The target was small ribosomal subunit protein uS17 from Planctomycetota, possibly just one domain of it.

Target sequence: MSHLSEINVPEKAPRRIGIVESDARDMTRKVVINYSVKHPKYGKYIRRRTVLQVHDAKNESHNGDRVEVAECRPISKTKSWVLTRVVEKAVGSE

Starting nanobody, numbered sequentially along the chain: QVQLVESGGGLVQAEGSLRLSCLVSGDISYYNYLGWYRQAPGKQREFVARISVYGSTYYADSVRGRFTISKDNSKKTLYLQMGSLQPEDTAVYYCRLIGSESYWGQGTQVTVSS

Co-folded model of the target and the binder:
Amino acid sequence: MSHLSEINVPEKAPRRIGIVESDARDMTRKVVINYSVKHPKYGKYIRRRTVLQVHDAKNESHNGDRVEVAECRPISKTKSWVLTRVVEKAVGSE
Amino acid sequence: QVQLVESGGGLVQAEGSLRLSCLVSGDISYYNYLGWYRQAPGKQREFVARISVYGSTYYADSVRGRFTISKDNSKKTLYLQMGSLQPEDTAVYYCRLIGSESYWGQGTQVTVSS
Repeated sequence: MSHLSEINVPEKAPRRIGIVESDARDMTRKVVINYSVKHPKYGKYIRRRTVLQVHDAKNESHNGDRVEVAECRPISKTKSWVLTRVVEKAVGSE
Repeated sequence: QVQLVESGGGLVQAEGSLRLSCLVSGDISYYNYLGWYRQAPGKQREFVARISVYGSTYYADSVRGRFTISKDNSKKTLYLQMGSLQPEDTAVYYCRLIGSESYWGQGTQVTVSS
């Protein structure tokens, strides 16, 4: 089992809201963030999609959940985010 | 500022069918999920169905096999085909866009008479 069951998150660590799109891996979640940025030259909004690998030490988030994640020191090569809370569970009947 | 407009609700007899539509003013392909929820009088809002951006669907147990969610990205429209309707399906039905931000429609009334 992972020795990273608890991770200290600095108060000022960047935090994001996203949707869990995969919970197949133990203690790891694929979280997707959709957002818009203003084009620096033309002012038009451009839509972006970011995929994060998120550490969920307690396996408390599941596919479809809206979650808050925070940036942390890298846990592995591709995992530098940690689940801080489940904002909203995907369904009440699951 | 995304607007969601539901339509297709109404009064229907038990065992009847309805098709709900939800027209979205923005691009629906950027949201992780689109979904339908319902709220019966005196009850909390409950999940009915959702569809991912890639077309994967999921249903509440109470509607599985009777309802079908679908979408048309080019028409910016989410659908709910409701079959074998029963009086307990009576509710206000809401469409929802689900992502980093979440948006709700104003709802459409579905009433199933016995």

All structures here were computed, and every binding verdict rests on those models rather than on measurement.

The first mutant carried R50K in CDR2, where the arginine had formed a salt bridge with target E94. The swap greatly raised predicted affinity, and this became the incumbent, the design to build on and beat. Lysine kept the bridge and also packed against E94. The pose shifted: framework Y37 gained contacts with target V91 and E94, framework F47 moved from V91 to E94, and binder G99 lost its backbone hydrogen bond to target R66. The slimmer cation may have let the framework settle against the target's tail.

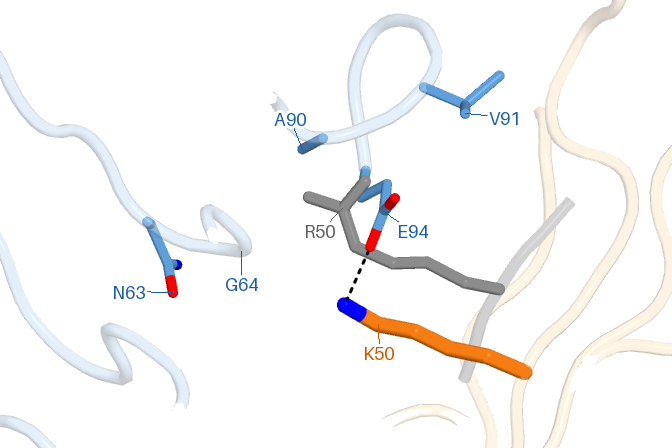
R50K is shown with target V91 and E94, with the old side chain in gray, the new one in orange and target residues in blue. Dashes in these pictures mark polar contacts in a single prediction; the description keeps to bonds found in a majority of the models.

Next came S29I, Y54F and G99W, one in each CDR. S29 had grazed target R47, Y54 had rested on target R49, and G99 had lightly touched target I19 and R66. This mutant was predicted to stick far worse than the incumbent. No reliable pose emerged. Tryptophan may have been too large for the glycine's spot, but the three swaps could not be separated.

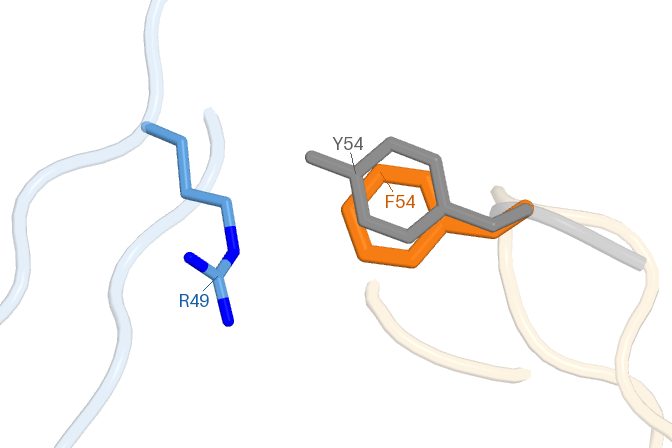
Y54F is overlaid on the earlier pose beside target R49.

Another mutant combined N32V, K50R and R96L. In CDR1, N32 had packed against target I19 and hydrogen-bonded to target E21, N34 and the V32 backbone. K50 had paired with target E94, and R96 in CDR3 with target E88. The complex was expected to form far less readily. The model found no convincing arrangement, plausibly because valine and leucine could not replace those polar contacts, while K50R undid the earlier gain.

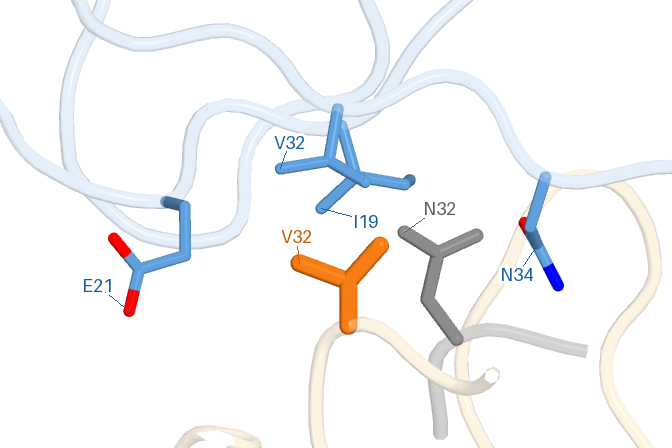
N32V is shown among target I19, E21, V32 and N34.

I98L changed a CDR3 residue that had lain against target I19. Introducing it raised predicted affinity, and it was carried forward. Leucine held the same contact, and binder Y33 now packed against I19 too. Moving the side-chain branch away from the backbone probably helped both residues fit around this hydrophobic spot.

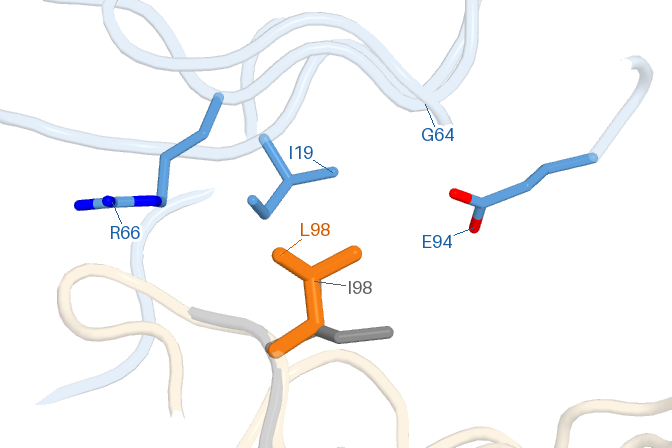
I98L is shown with target I19, G64 and R66.

K50N, L98H and E101D went in together. By then K50 only brushed target E94, while L98 sat on target I19 and E101 in CDR3 skimmed target R66. The binder bearing these swaps was modelled as sticking far worse than the incumbent. It had no dependable pose. A polar histidine against I19 was a reasonable suspect, though losing the charge at position 50 may also have mattered.

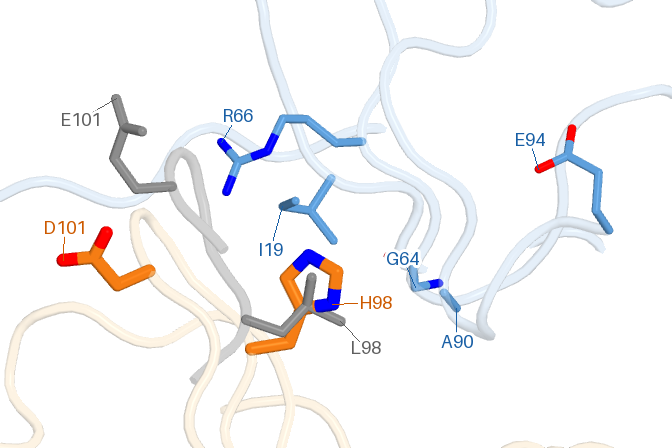
L98H and E101D are shown near target I19, R66 and E94.

Y30N, N32S and Y33D rewrote much of CDR1. Y30 had leaned on target R47, Y33 and N32 had shared target I19, and N32 had made its hydrogen bonds to target E21, V32 and N34. The predicted complex formed far less readily. The binder took a different pose, with D33 packing and hydrogen-bonding at target R15, S32 grazing target R15 and R16, and N30 lacking a steady partner. Together the swaps seemed to have removed the loop's hold on its original site.

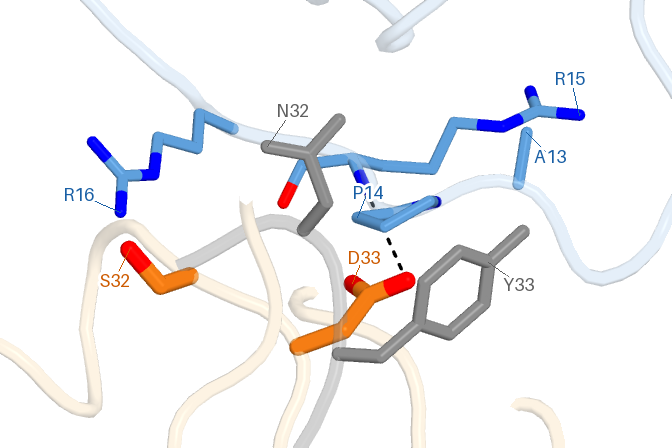
N32S and Y33D are shown by target R15 and R16, with the earlier binder overlaid on the new pose.

The next set was Y30F, K50G and R96P. Y30 had contacted target R47, K50 had been just within reach of target E94, and R96 had bridged both target E88 and E94. These swaps sharply lowered computed affinity and left no trustworthy pose. Proline could make neither salt bridge and may have distorted the base of CDR3, although its effect was not isolated.

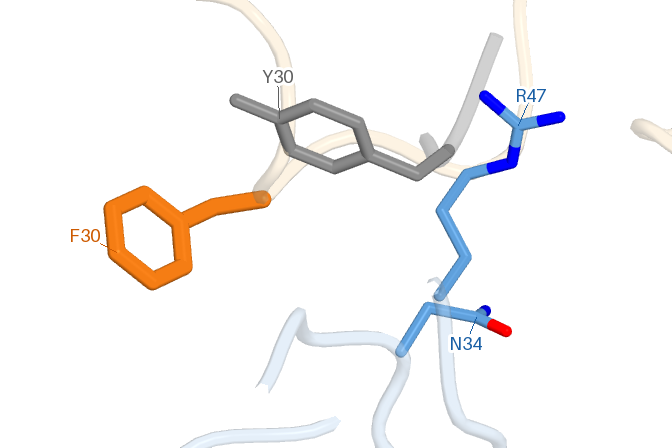
Y30F is overlaid on the earlier pose near target N34 and R47.

D27G and Y31S in CDR1 were combined with G99Q. D27 had lacked a steady target contact, Y31 had brushed target N34, and G99 had grazed target I19 and R66. This mutant was predicted to bind far worse than the incumbent. It could not be placed with confidence, and the loss of such light contacts did not explain why. Altered loop shape or crowding at position 99 was possible.

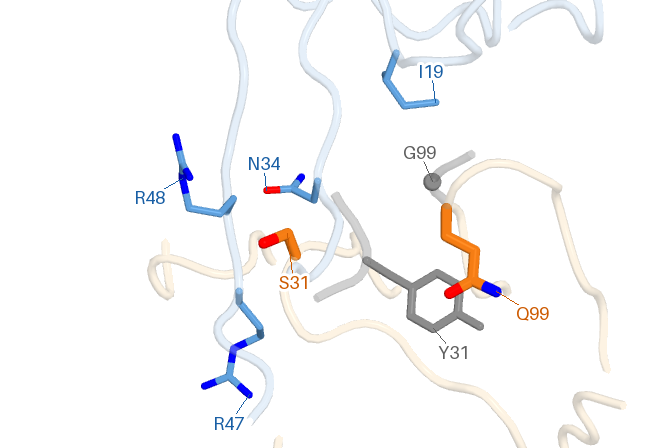
Y31S and G99Q are overlaid on the earlier pose with target I19, N34 and R47.

Then came N32D, R96Y and S102G. N32 had bonded to target E21, V32 and N34, and R96 had paired with target E88 and E94. S102 in CDR3 had packed against target R66 and hydrogen-bonded to E88. With these swaps, the complex was expected to form far less readily, and no clear pose appeared. Aspartate would have put a negative charge beside E21 while tyrosine removed a positive one near the other glutamates, so poor charge matching was a likely cause.

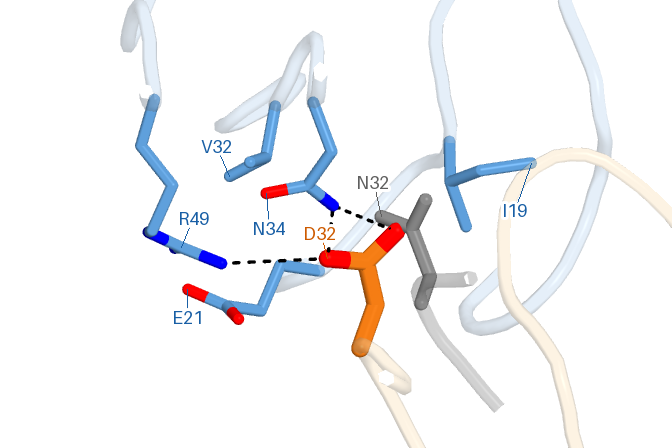
N32D is shown with target I19, E21, V32 and N34.

S29K, Y30G and S102T followed. S29 had touched target R47 lightly and Y30 more fully, while S102 had engaged target R66 and E88. Introducing the three raised predicted affinity, making this the new incumbent. The K29 backbone now hydrogen-bonded with target S36, including a backbone-to-backbone bond, and the binder's Y31 backbone bonded to target N34. G30 only skimmed target N34 and Y35, and T102 kept faint contact with R66 and E88. Glycine may have let CDR1 lie closer along the target strand, though this mutant alone could not assign the credit.

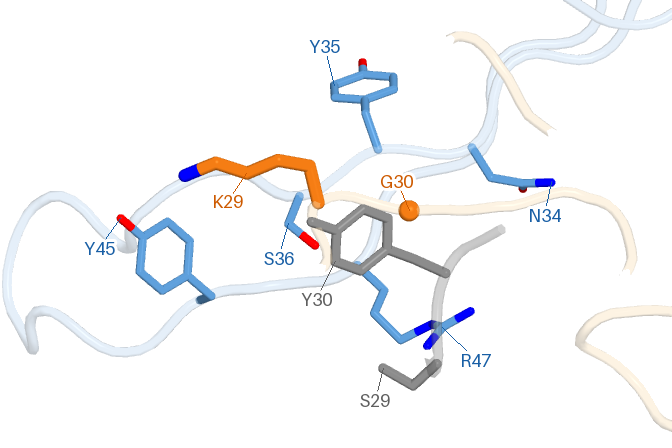
Y30G and S29K are shown alongside target N34, Y35, S36 and R47.

On that background, N32Y, R96Y and G99W were tried. N32 had sat on target I19 and bonded to target E21 and the V32 backbone, R96 had bridged target E88 and E94, and G99 had grazed target I19 and R66. The mutant was predicted to stick far worse than the incumbent. It yielded no credible pose. Three aromatic side chains probably crowded the interface while removing polar anchors.

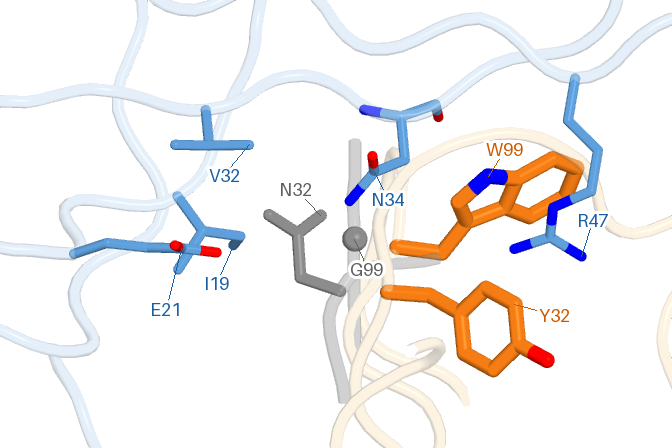
N32Y and G99W are overlaid on the earlier pose near target I19, E21 and N34.

L98S, on its own, replaced the leucine resting on target I19. The modelled complex formed far less readily, with no settled pose. Serine was presumably too small and polar to cover I19. That reading also fitted the packing of isoleucine and leucine there, and the poor showing of the mutant containing histidine.

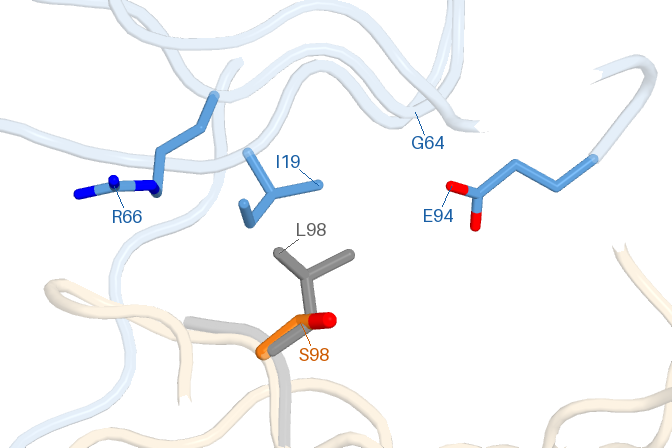
L98S is overlaid on the earlier pose with target I19, G64 and R66.

S100T altered a CDR3 serine that had packed against target I17, hydrogen-bonded to its backbone, and used its own backbone to bond with target R66. The swap left predicted affinity about the same, so the incumbent stayed. Threonine reproduced all three contacts. It retained the hydroxyl, and its extra methyl apparently added little.

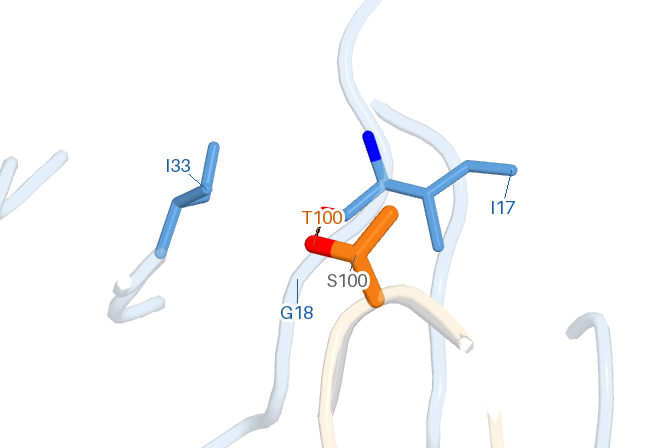
S100T is shown beside target I17, G18 and I33.

G30V put a branched side chain where glycine had lightly touched target N34 and Y35. This binder was predicted to stick worse than the incumbent. Valine packed against target N34, Y35 and R47, but binder K29 lost its backbone bonds to target S36. Binder N32 also traded its bond to target E21 for one to N34, while binder Y33 picked up E21. The added packing apparently did not pay for the disturbed hydrogen bonds.

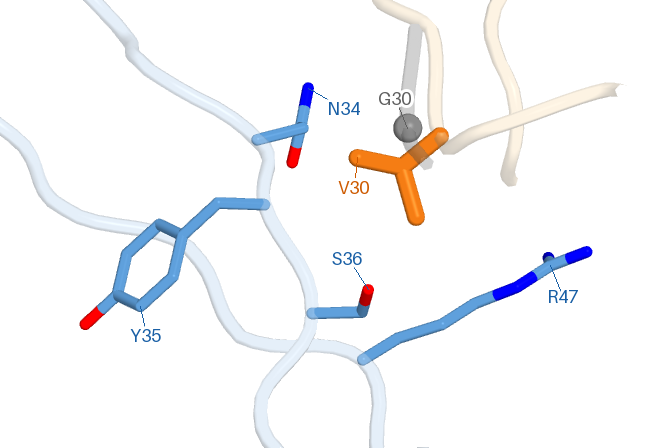
G30V is shown with target N34, Y35, S36 and R47.

V53L lengthened a CDR2 residue that had only just reached target N34. The complex was expected to form about as readily as before, and the swap was not kept. Leucine did pack against N34, but a hydrocarbon touching a polar amide probably offered little benefit.

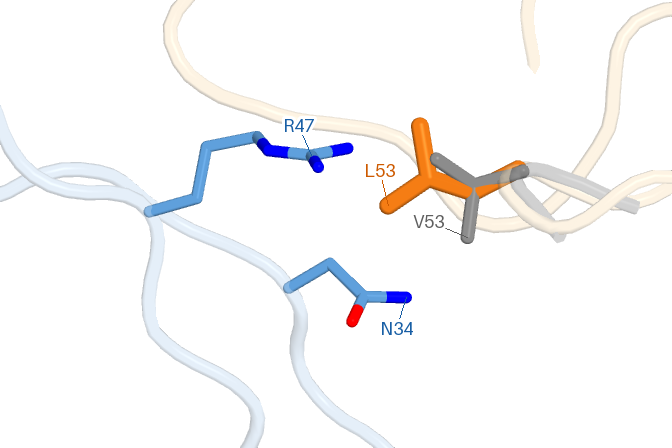
V53L is shown near target N34 and R47.

K29N changed the CDR1 residue whose backbone had bonded with target S36. Computed affinity stayed roughly level, and the incumbent kept its lysine. N29 lay against target R47 instead, while binder D27 gained a hydrogen bond to S36. The new contacts may have offset the lost ones, and the lysine's charge seemed dispensable.

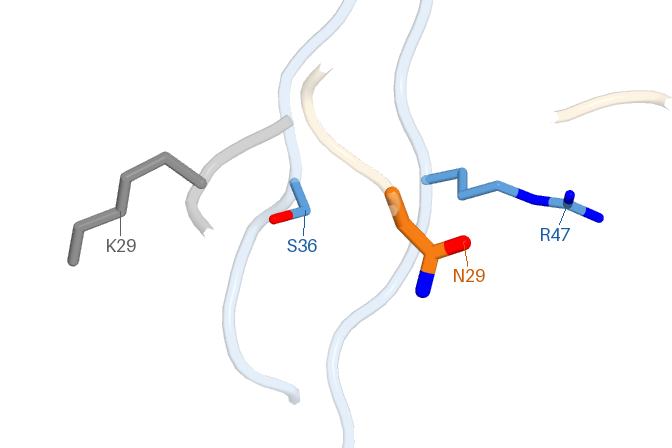
K29N is shown with target S36 and R47, with the earlier binder overlaid on the new pose.

N32S, this time alone, shortened the residue that had packed against target I19 and bonded to target E21 and the V32 backbone. The mutant was predicted to hold on far worse than the incumbent and had no reliable pose. Serine could form hydrogen bonds, but probably lacked the reach and the two donor hydrogens that let asparagine serve both partners. Losing N32 may therefore have contributed to the earlier setbacks involving this position.

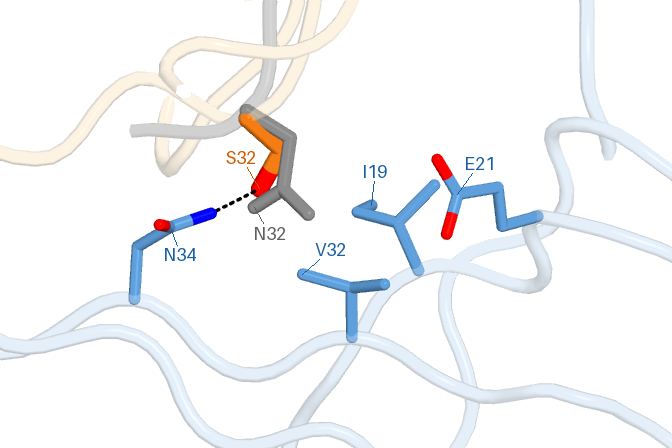
N32S is shown among target I19, E21, V32 and N34.

Y54F, R96H and S100N were combined next. Y54 had rested on target R49, R96 had bridged target E88 and E94, and S100 had bonded to target I17 and R66. The predicted complex formed far less readily, and its geometry was uncertain. Histidine, shorter and mostly neutral, was unlikely to span both glutamates, though either of the other swaps could have shared the blame.

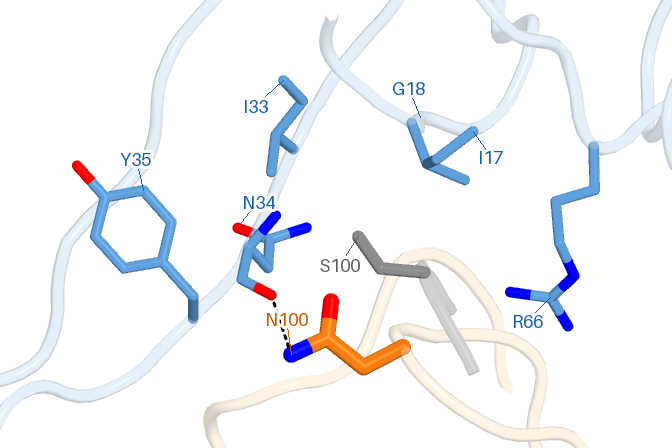
S100N is shown with target I17, G18, N34 and R66.

G30A added a single methyl to the glycine that had skimmed target N34 and Y35. Introducing it lowered predicted affinity. Alanine packed against Y35, but the backbone bonds from binder K29 to target S36 and from binder Y31 to target N34 disappeared. K29 ended up against target R47, placing two positive charges together. As with valine, a side chain here seemed to prevent the loop's close backbone approach.

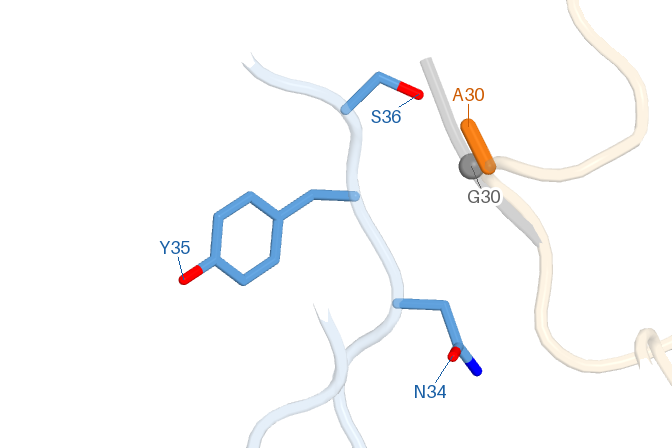
G30A is shown beside target N34, Y35 and S36.

The best design overall carried S29K, Y30G, R50K, I98L and S102T. It was predicted to bind far better than the starting nanobody, with a confidently modelled interface.

Final sequence: QVQLVESGGGLVQAEGSLRLSCLVSGDIKGYNYLGWYRQAPGKQREFVAKISVYGSTYYADSVRGRFTISKDNSKKTLYLQMGSLQPEDTAVYYCRLLGSETYWGQGTQVTVSS

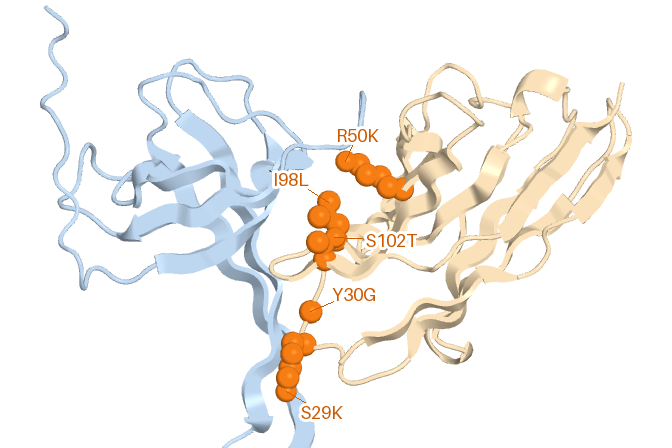
The whole final complex is shown with the target in pale blue, the binder in pale orange and the side chains that differ from the start as orange spheres.

For this target, the predictions favored a small hydrophobic patch surrounded by well-placed polar contacts. Binder L98, Y33 and N32 covered target I19, with leucine preferred to isoleucine at 98 and the asparagine at 32 also bonding to target E21 and V32. Single swaps gave the firmest evidence for these two positions, since serine at either was very costly. In CDR1, the models favored glycine at 30 over alanine or valine, apparently so that the neighboring backbone could bond to target N34 and S36.

Toward the target's acidic tail, they favored lysine over arginine at binder position 50, with framework Y37, F47 and W104 packing around target V91 and E94. Binder R96, bridging target E88 and E94, looked worth keeping, as did G99 and the Y54 that lay on target R49, although these were only ever changed alongside other residues. A small hydroxyl side chain, serine or threonine, suited binder position 100 against target I17, and there was some freedom at 29 and 53.

The predictions argued against a polar residue at binder position 98, replacing N32, or adding a side chain at 30, and more tentatively against losing the charge at 96 or adding bulk at 99. Extra packing was a poor trade when it cost the loop its backbone hydrogen bonds.